A leucine on a loop, flanked by hydrophobic and acidic side chains, marks the site studied here on the target, a DUF1934 domain-containing protein from Bacillaceae. All structures and binding outcomes below are computed predictions, not measurements.

Target sequence: MQQNSEKVNITLKTVIYDMDSDEQETQEQSVAGEWIKKGDIDVLKYEEVIEEAGTIQNMITIRPERVSIRRTGAIQMNQQFQSGQKTENIYQHMHGNIHMETYSESITFTENTMPRMLEINYTMKLNGQLERKHQLKLQFSRRK

Starting 80-residue minibinder: QKKKLSEAEKQAAMDLLLSMIQEFKKKVKGLGLSRKQKKSQFMSMLKEQFKDEENKAKLEYMIQMFKILFNYFFPFFSKR

That leucine, target Leu130, meets binder helix 1. Helix 3 lies against target Tyr91, His93, His95 and Ile98, and leads into a C-terminal loop, the tail. Each variant is built on and compared with the working design, the best so far. Substituted residues are always the binder's, and the partners they touch are the target's.

The first variant is p.Gln64Lys + p.Ile68Val + p.Phe73Gln. On helix 3, Gln64 touches target His95 and Ile68 touches Tyr91 and His93; in the tail, Phe73 rests against Tyr91, Ile98, Met100 and Leu126. Predicted affinity rises, and all three substitutions are kept. Lys64 retains His95 and Val68 retains His93, while Gln73 only grazes the target. These thinner contacts do not explain the gain.

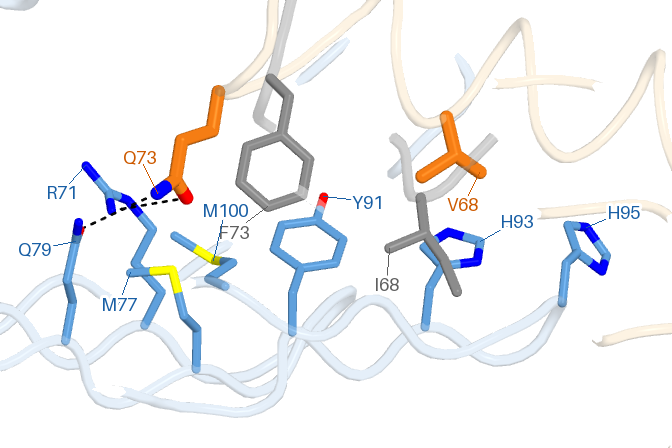
Binder p.Phe73Gln and p.Ile68Val, with old side chains in gray and new in orange, are shown near target Arg71, Tyr91 and His93 in blue. Dashes in these pictures mark polar contacts in a single prediction; the text goes by what most predictions agree on, which may be fewer bonds.

In p.Leu18Ile + p.Lys38Tyr + p.Asn71His, Leu18 of helix 1 starts against target Asn127 and Leu130, Lys38 of helix 2 forms a salt bridge with Glu23, and tail residue Asn71 has no stable partner. The calculation disfavors the variant. The binder sits differently: Ile18 meets Ile98, Tyr38 is unengaged, and His71 reaches Glu48 and Ile50. The lost leucine contact and charge pair may outweigh these additions.

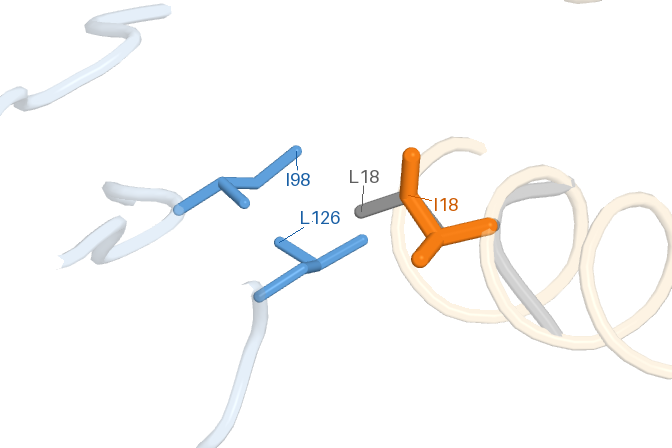
Binder p.Leu18Ile is shown near target Ile98 and Leu126, with the old binder overlaid on the new pose.

Next, p.Arg35Gln + p.Leu69Tyr + p.Phe74Tyr alters a helix 2 salt bridge to target Glu25, a helix 3 contact with Ile98, and a tail ring lying on Tyr91, Met124 and Leu126. Predicted affinity is about level, and the working design stands. In a shifted pose, Gln35 barely reaches Glu25, Tyr69 meets Leu126 and Leu130, and Tyr74 hydrogen-bonds to Glu25. Gains and losses plausibly cancel.

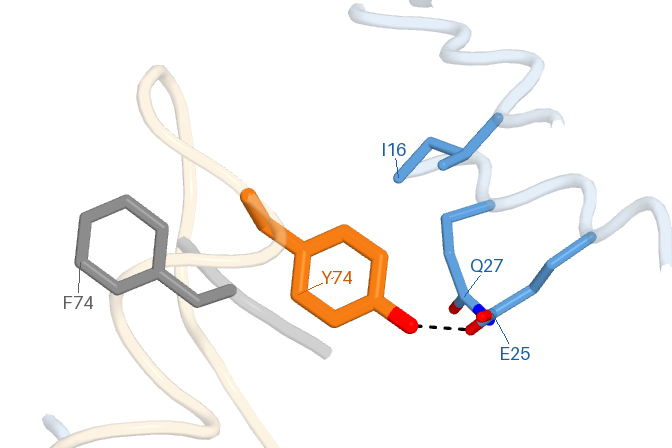
Binder p.Phe74Tyr is overlaid beside target Ile16, Glu25 and Gln27.

Variant p.Asn71Tyr + p.Gln73Leu replaces the unengaged Asn71 and a glutamine that brushes target Arg71, Ile75, Tyr91 and Arg132. It is inferior by the score. Tyr71 hydrogen-bonds to Glu48 and Leu73 makes a backbone hydrogen bond to Arg132, but binder Met65 loses target Gly96. The contacts offer no clear cause.

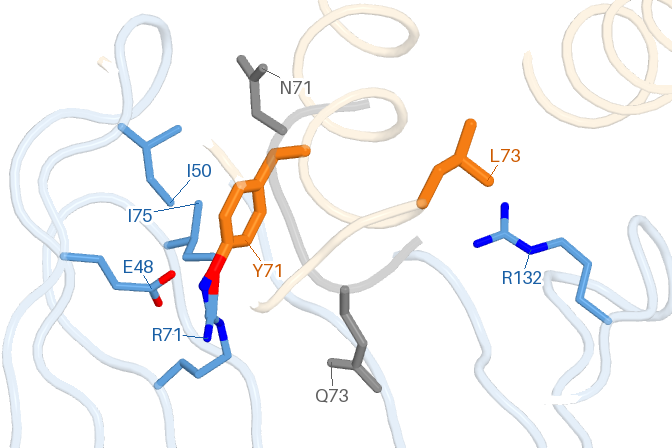
Binder p.Gln73Leu and p.Asn71Tyr are overlaid near target Glu48, Ile50 and Arg132.

With p.Phe74Pro + p.Ser78Pro, tail prolines replace the ring on target Tyr91, Met124 and Leu126 and a serine touching Glu25. The calculation has no real preference, so the variant is not adopted. Pro74 only skims Arg132 and His134, while Pro78 keeps Glu25. Pro78 may offset the missing ring, though the effects are not separated.

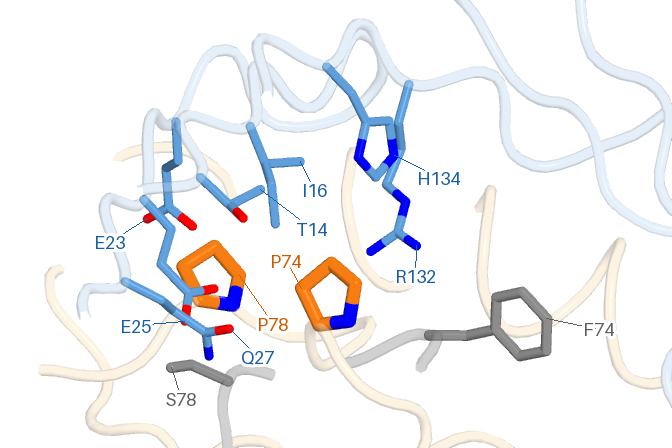
Binder p.Phe74Pro and p.Ser78Pro are overlaid near target Glu25, Arg132 and His134.

In p.Tyr61Phe + p.Phe76Ile + p.Ser78Pro, Tyr61 of helix 3 initially hydrogen-bonds to the backbone of target His95, Phe76 covers Leu126, Leu130 and Arg132, and Ser78 touches Glu25. The variant is more likely to bind, by the model, and becomes the working design. Phe61 and Ile76 make only glancing contact, but Pro78 rests on Asp18 and Glu23, and binder Lys79 gains a backbone hydrogen bond to target Glu25. The tail may now fit these acidic strands better.

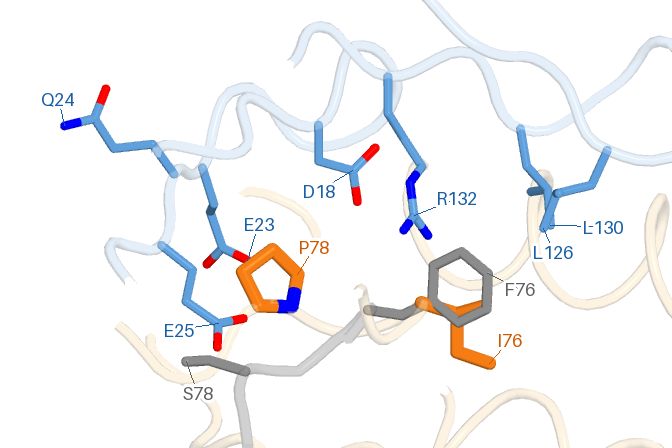
Binder p.Phe76Ile and p.Ser78Pro appear with target Asp18, Glu23, Leu130 and Arg132.

Variant p.Gln22Tyr + p.Lys64Asn + p.Phe77Lys changes a helix 1 glutamine that hydrogen-bonds to target Asp20 and touches Leu130, the lysine on His95, and a tail residue grazing Glu25. Predicted affinity falls sharply. The binder can no longer be placed reliably, so no contacts are available to explain why.

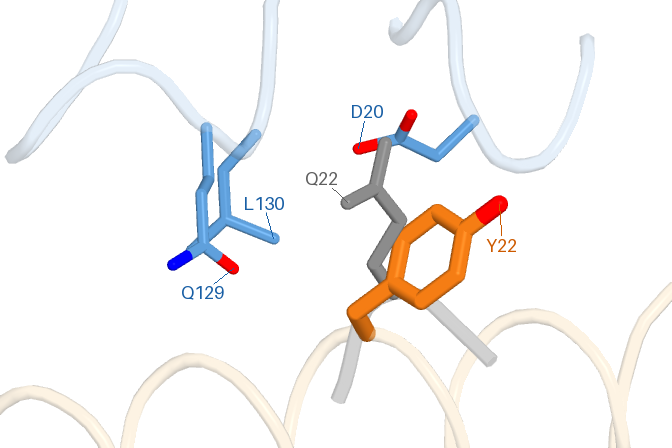
Binder p.Gln22Tyr appears with target Asp20, Gln129 and Leu130.

The pair p.Gln22Leu + p.Lys79Arg changes the same glutamine and the tail lysine on target Glu25. It is comparable by the score and is not retained. Leu22 touches Asp20 and Leu130 without the hydrogen bond, and binder Lys25 and Lys29 lose packing against target Asp18 and Ser21. A new salt bridge from Arg79 to Glu25 perhaps compensates.

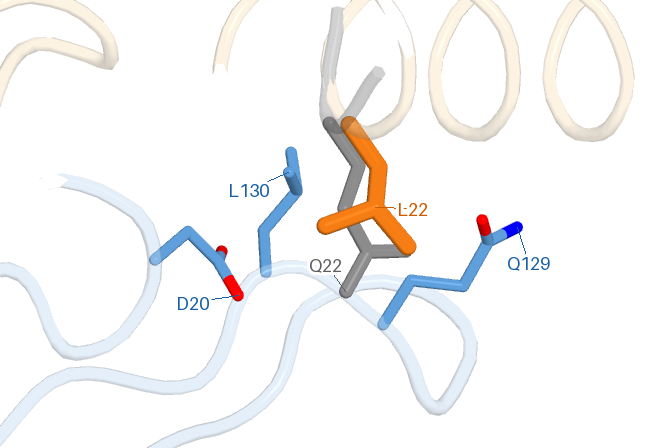
Binder p.Gln22Leu is drawn beside target Asp20, Gln129 and Leu130.

In the tail, p.Asn71His + p.Gln73Asp + p.Phe74Thr replaces residues that now hydrogen-bond to target Glu52, hydrogen-bond to target Arg71, and lie on Thr14, Ile16 and His134, respectively. The variant is less likely to bind, by the model. His71 barely reaches Glu52, Asp73 forms a salt bridge with target Arg71, and Thr74 touches Met124. The charge pair may not repay the loss of a broad aromatic surface.

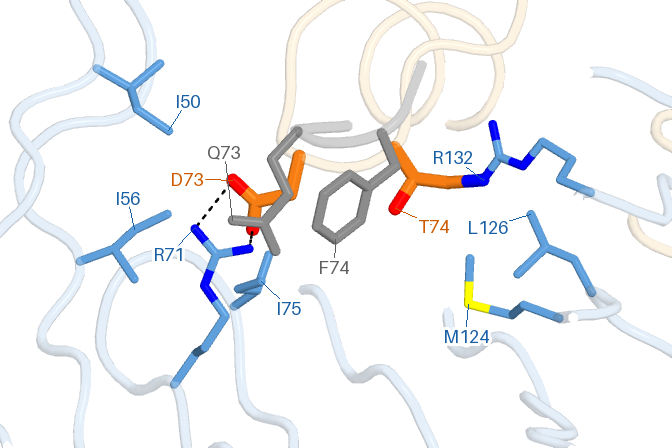
Binder p.Phe74Thr and p.Gln73Asp appear with target Arg71, Met124 and Arg132.

On helix 3, p.Met65Ser + p.Val68Asp replaces a methionine against target His95, Gly96 and Ile98 and a valine against His93. The calculation strongly disfavors it. Ser65 merely brushes the histidines, although Asp68 hydrogen-bonds to both. This patch probably prefers nonpolar cover, since serine fills little space and a carboxylate is costly to remove from water.

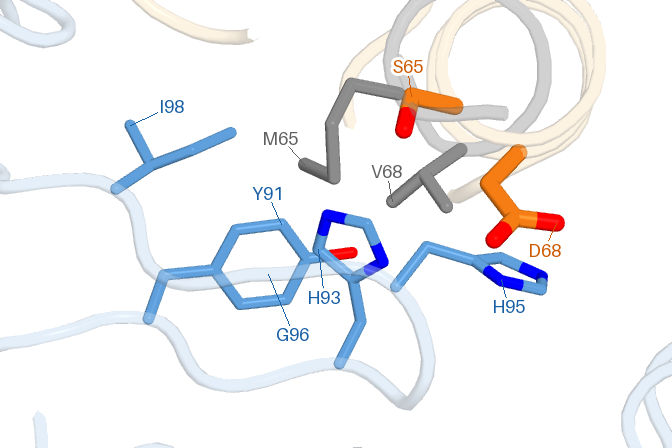
Binder p.Val68Asp and p.Met65Ser appear with target His93, His95 and Ile98.

Before p.Ser19Val + p.Lys29Asp + p.Lys64Leu, Ser19 makes a backbone hydrogen bond to target Gln129, Lys29 in the loop after helix 1 pairs with Asp22, and Lys64 touches His95. The variant is far inferior by the score. Leu64 keeps His95, but Val19 only grazes Gln129, Asp29 lies near Glu23, and binder Leu18 and Ile21 leave target Leu130. Charge repulsion and a loosened helix 1 are likely contributors.

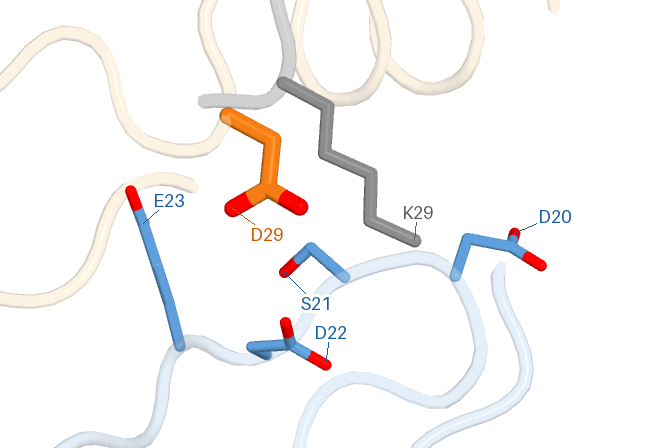
Binder p.Lys29Asp is drawn with target Asp20, Ser21, Asp22 and Glu23.

Variant p.Asp15Asn + p.Arg80Asn neutralizes a helix 1 aspartate hydrogen-bonded to target Asn127 and Gln129, and a terminal arginine skimming Glu23 and Gln24. The calculation favors it, and both substitutions carry forward. The asparagines make the same contacts as their predecessors, leaving the gain unexplained, though removing an acid could suit this acidic target.

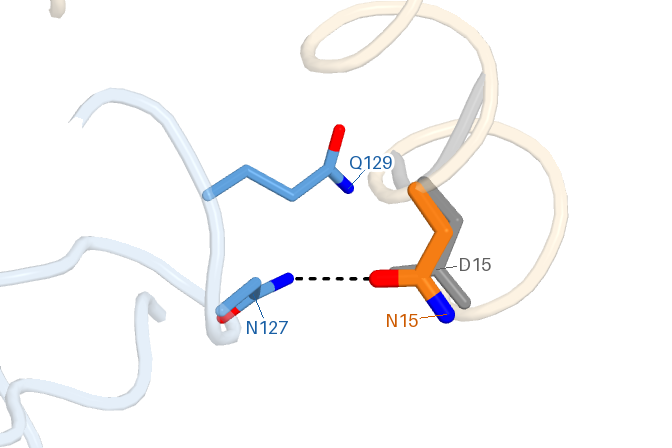
Binder p.Asp15Asn appears beside target Asn127 and Gln129.

In p.Glu23Ala + p.Asn55Asp + p.Phe74Pro, binder Glu23 (helix 1) and Asn55 (a loop) lack stable partners, while Phe74 lies on target Tyr91, Met100, Met124 and Leu126. Predicted affinity falls. Ala23 and Asp55 stay unengaged, Pro74 meets Ile16, Arg132 and His134, and binder Pro75 and Pro78 lose target Ile16 and Asp18. Vacating the hydrophobic patch is a plausible cause.

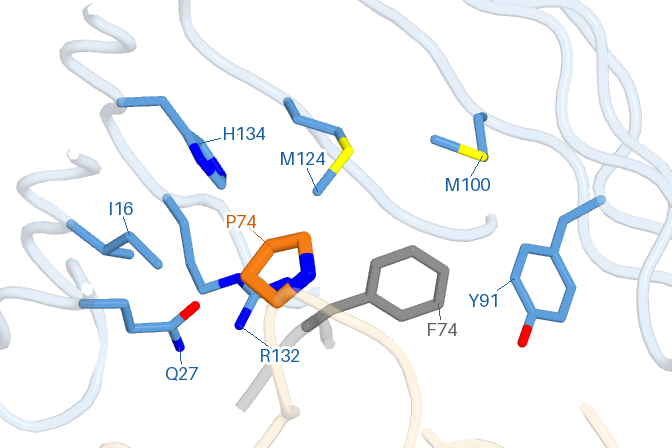
Binder p.Phe74Pro appears with target Ile16, Tyr91, Met100 and Arg132.

Variant p.Lys25Tyr + p.Lys29Leu + p.Tyr72Phe replaces the lysines paired with target Asp18 and Asp22, and a tail tyrosine on Ala53, Ile75, Tyr91 and His93. It is much less likely to bind, by the model. The pose shifts, with Tyr25 at Glu25 and Arg132, Leu29 at Asp18, and Phe72 at Ile75, Met77 and Tyr91. Helix 1 loses hydrogen bonds to target Asp20 and Gln129, suggesting that the salt bridges help position it.

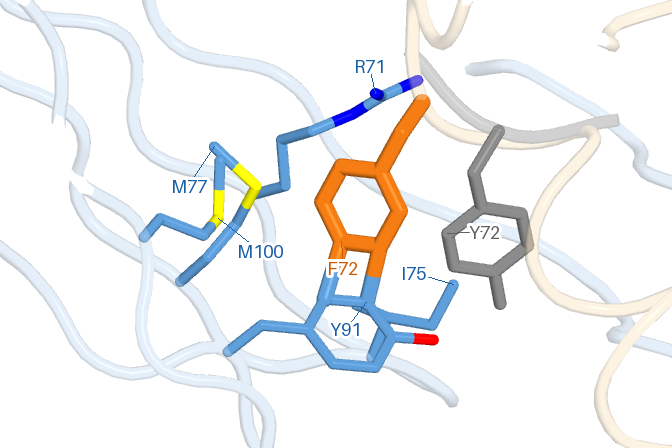
Binder p.Tyr72Phe is overlaid near target Ile75, Met77 and Tyr91.

With p.Gln22Met + p.Lys64Tyr + p.Pro78Lys, the residues replaced are the glutamine on target Asp20 and Leu130, the lysine on His95, and the proline on Asp18 and Glu23. The calculation heavily disfavors the combination. No dependable pose emerges, and no single substitution can be blamed.

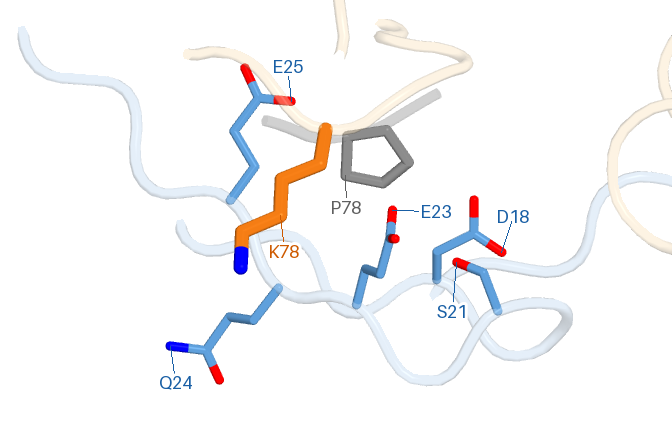
Binder p.Pro78Lys is drawn with target Asp18, Glu23 and Glu25.

The pair p.Lys4Pro + p.Ser40Ala changes residues in the N-terminal loop and helix 2 that have no lasting target contact. Predicted affinity is essentially unchanged, and the working design stays. Binder Val68 gains target Tyr91, but both new residues remain off the interface, which probably accounts for the tie.

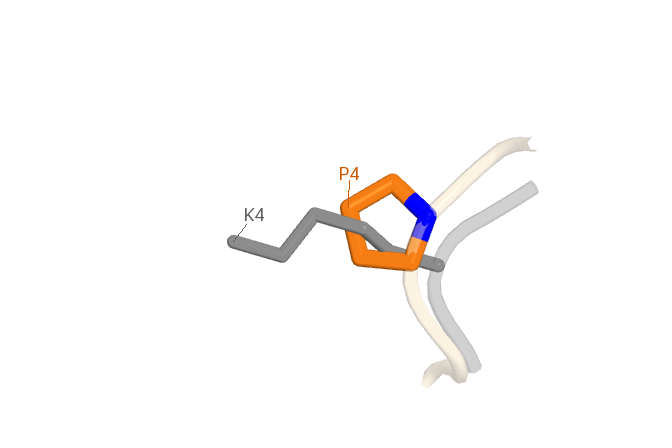
Binder p.Lys4Pro is shown with no target residue near enough to draw.

In p.Glu60Asp + p.Phe74Pro, an unengaged helix 3 glutamate changes along with the ring on target Tyr91, Met100, Met124 and Leu126. The variant is inferior by the score. Asp60 finds no partner, Pro74 touches Met124, Arg132 and His134, and binder Pro75 and Pro78 again lose contacts. Proline at 74 seems costly, an effect perhaps masked earlier by the simultaneous arrival of Pro78.

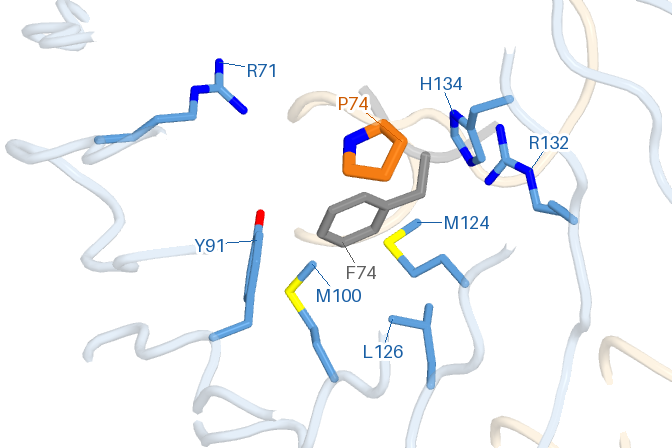
Binder p.Phe74Pro is drawn with target Tyr91, Met124, Leu126 and His134.

Variant p.Lys4Pro + p.Met14Leu changes the unengaged Lys4 and a helix 1 methionine resting on target Ile98. It is superior by the score, and both substitutions are kept. Pro4 makes no stable contact, and Leu14 lightly touches Asn97, Ile98 and Asn127. The earlier tie involving Pro4 points tentatively to Leu14, though its contacts do not explain the benefit.

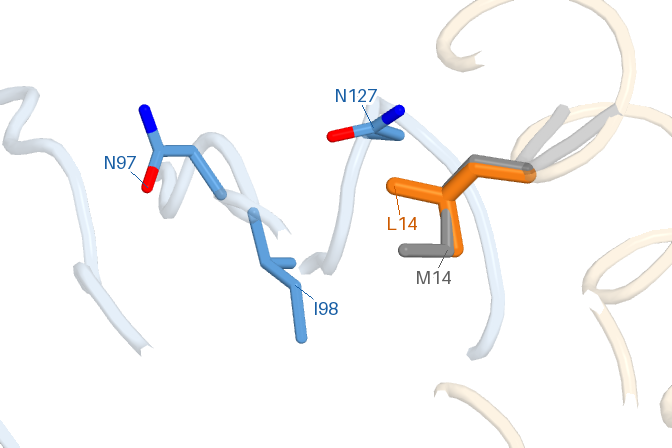
Binder p.Met14Leu appears beside target Asn97, Ile98 and Asn127.

This working design is the best overall, with predicted affinity far above the start and a confidently modelled interface. It carries p.Lys4Pro + p.Met14Leu + p.Asp15Asn + p.Tyr61Phe + p.Gln64Lys + p.Ile68Val + p.Phe73Gln + p.Phe76Ile + p.Ser78Pro + p.Arg80Asn.

Final sequence: QKKPLSEAEKQAALNLLLSMIQEFKKKVKGLGLSRKQKKSQFMSMLKEQFKDEENKAKLEFMIKMFKVLFNYQFPIFPKN

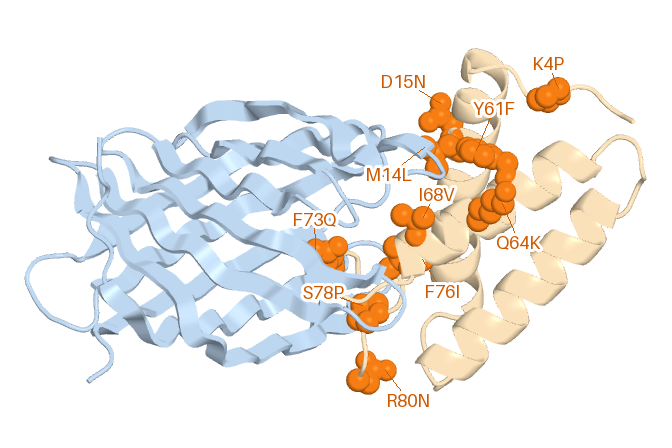
The final complex shows the target in pale blue and the binder in pale orange, with side chains that differ from the start as orange spheres.

Because substitutions come in groups, preferences at single positions are inferences. The predictions favor nonpolar binder residues at 18 and 21 against target Leu130, and at 65, 68 and 69 over target His93, His95 and Ile98. They also favor an aromatic ring at 74, where phenylalanine covers target Tyr91, Met100 and Leu126. Around these, neutral polar residues at 15, 19, 22 and 73 supply hydrogen bonds, lysines at 25, 29 and 38 pair with target Asp18, Asp22 and Glu23, and Pro78 lays the tail against the acidic strands. The calculations argue against removing those lysines, placing an acid at 29, making 65 and 68 polar, or shrinking 74 to proline or threonine.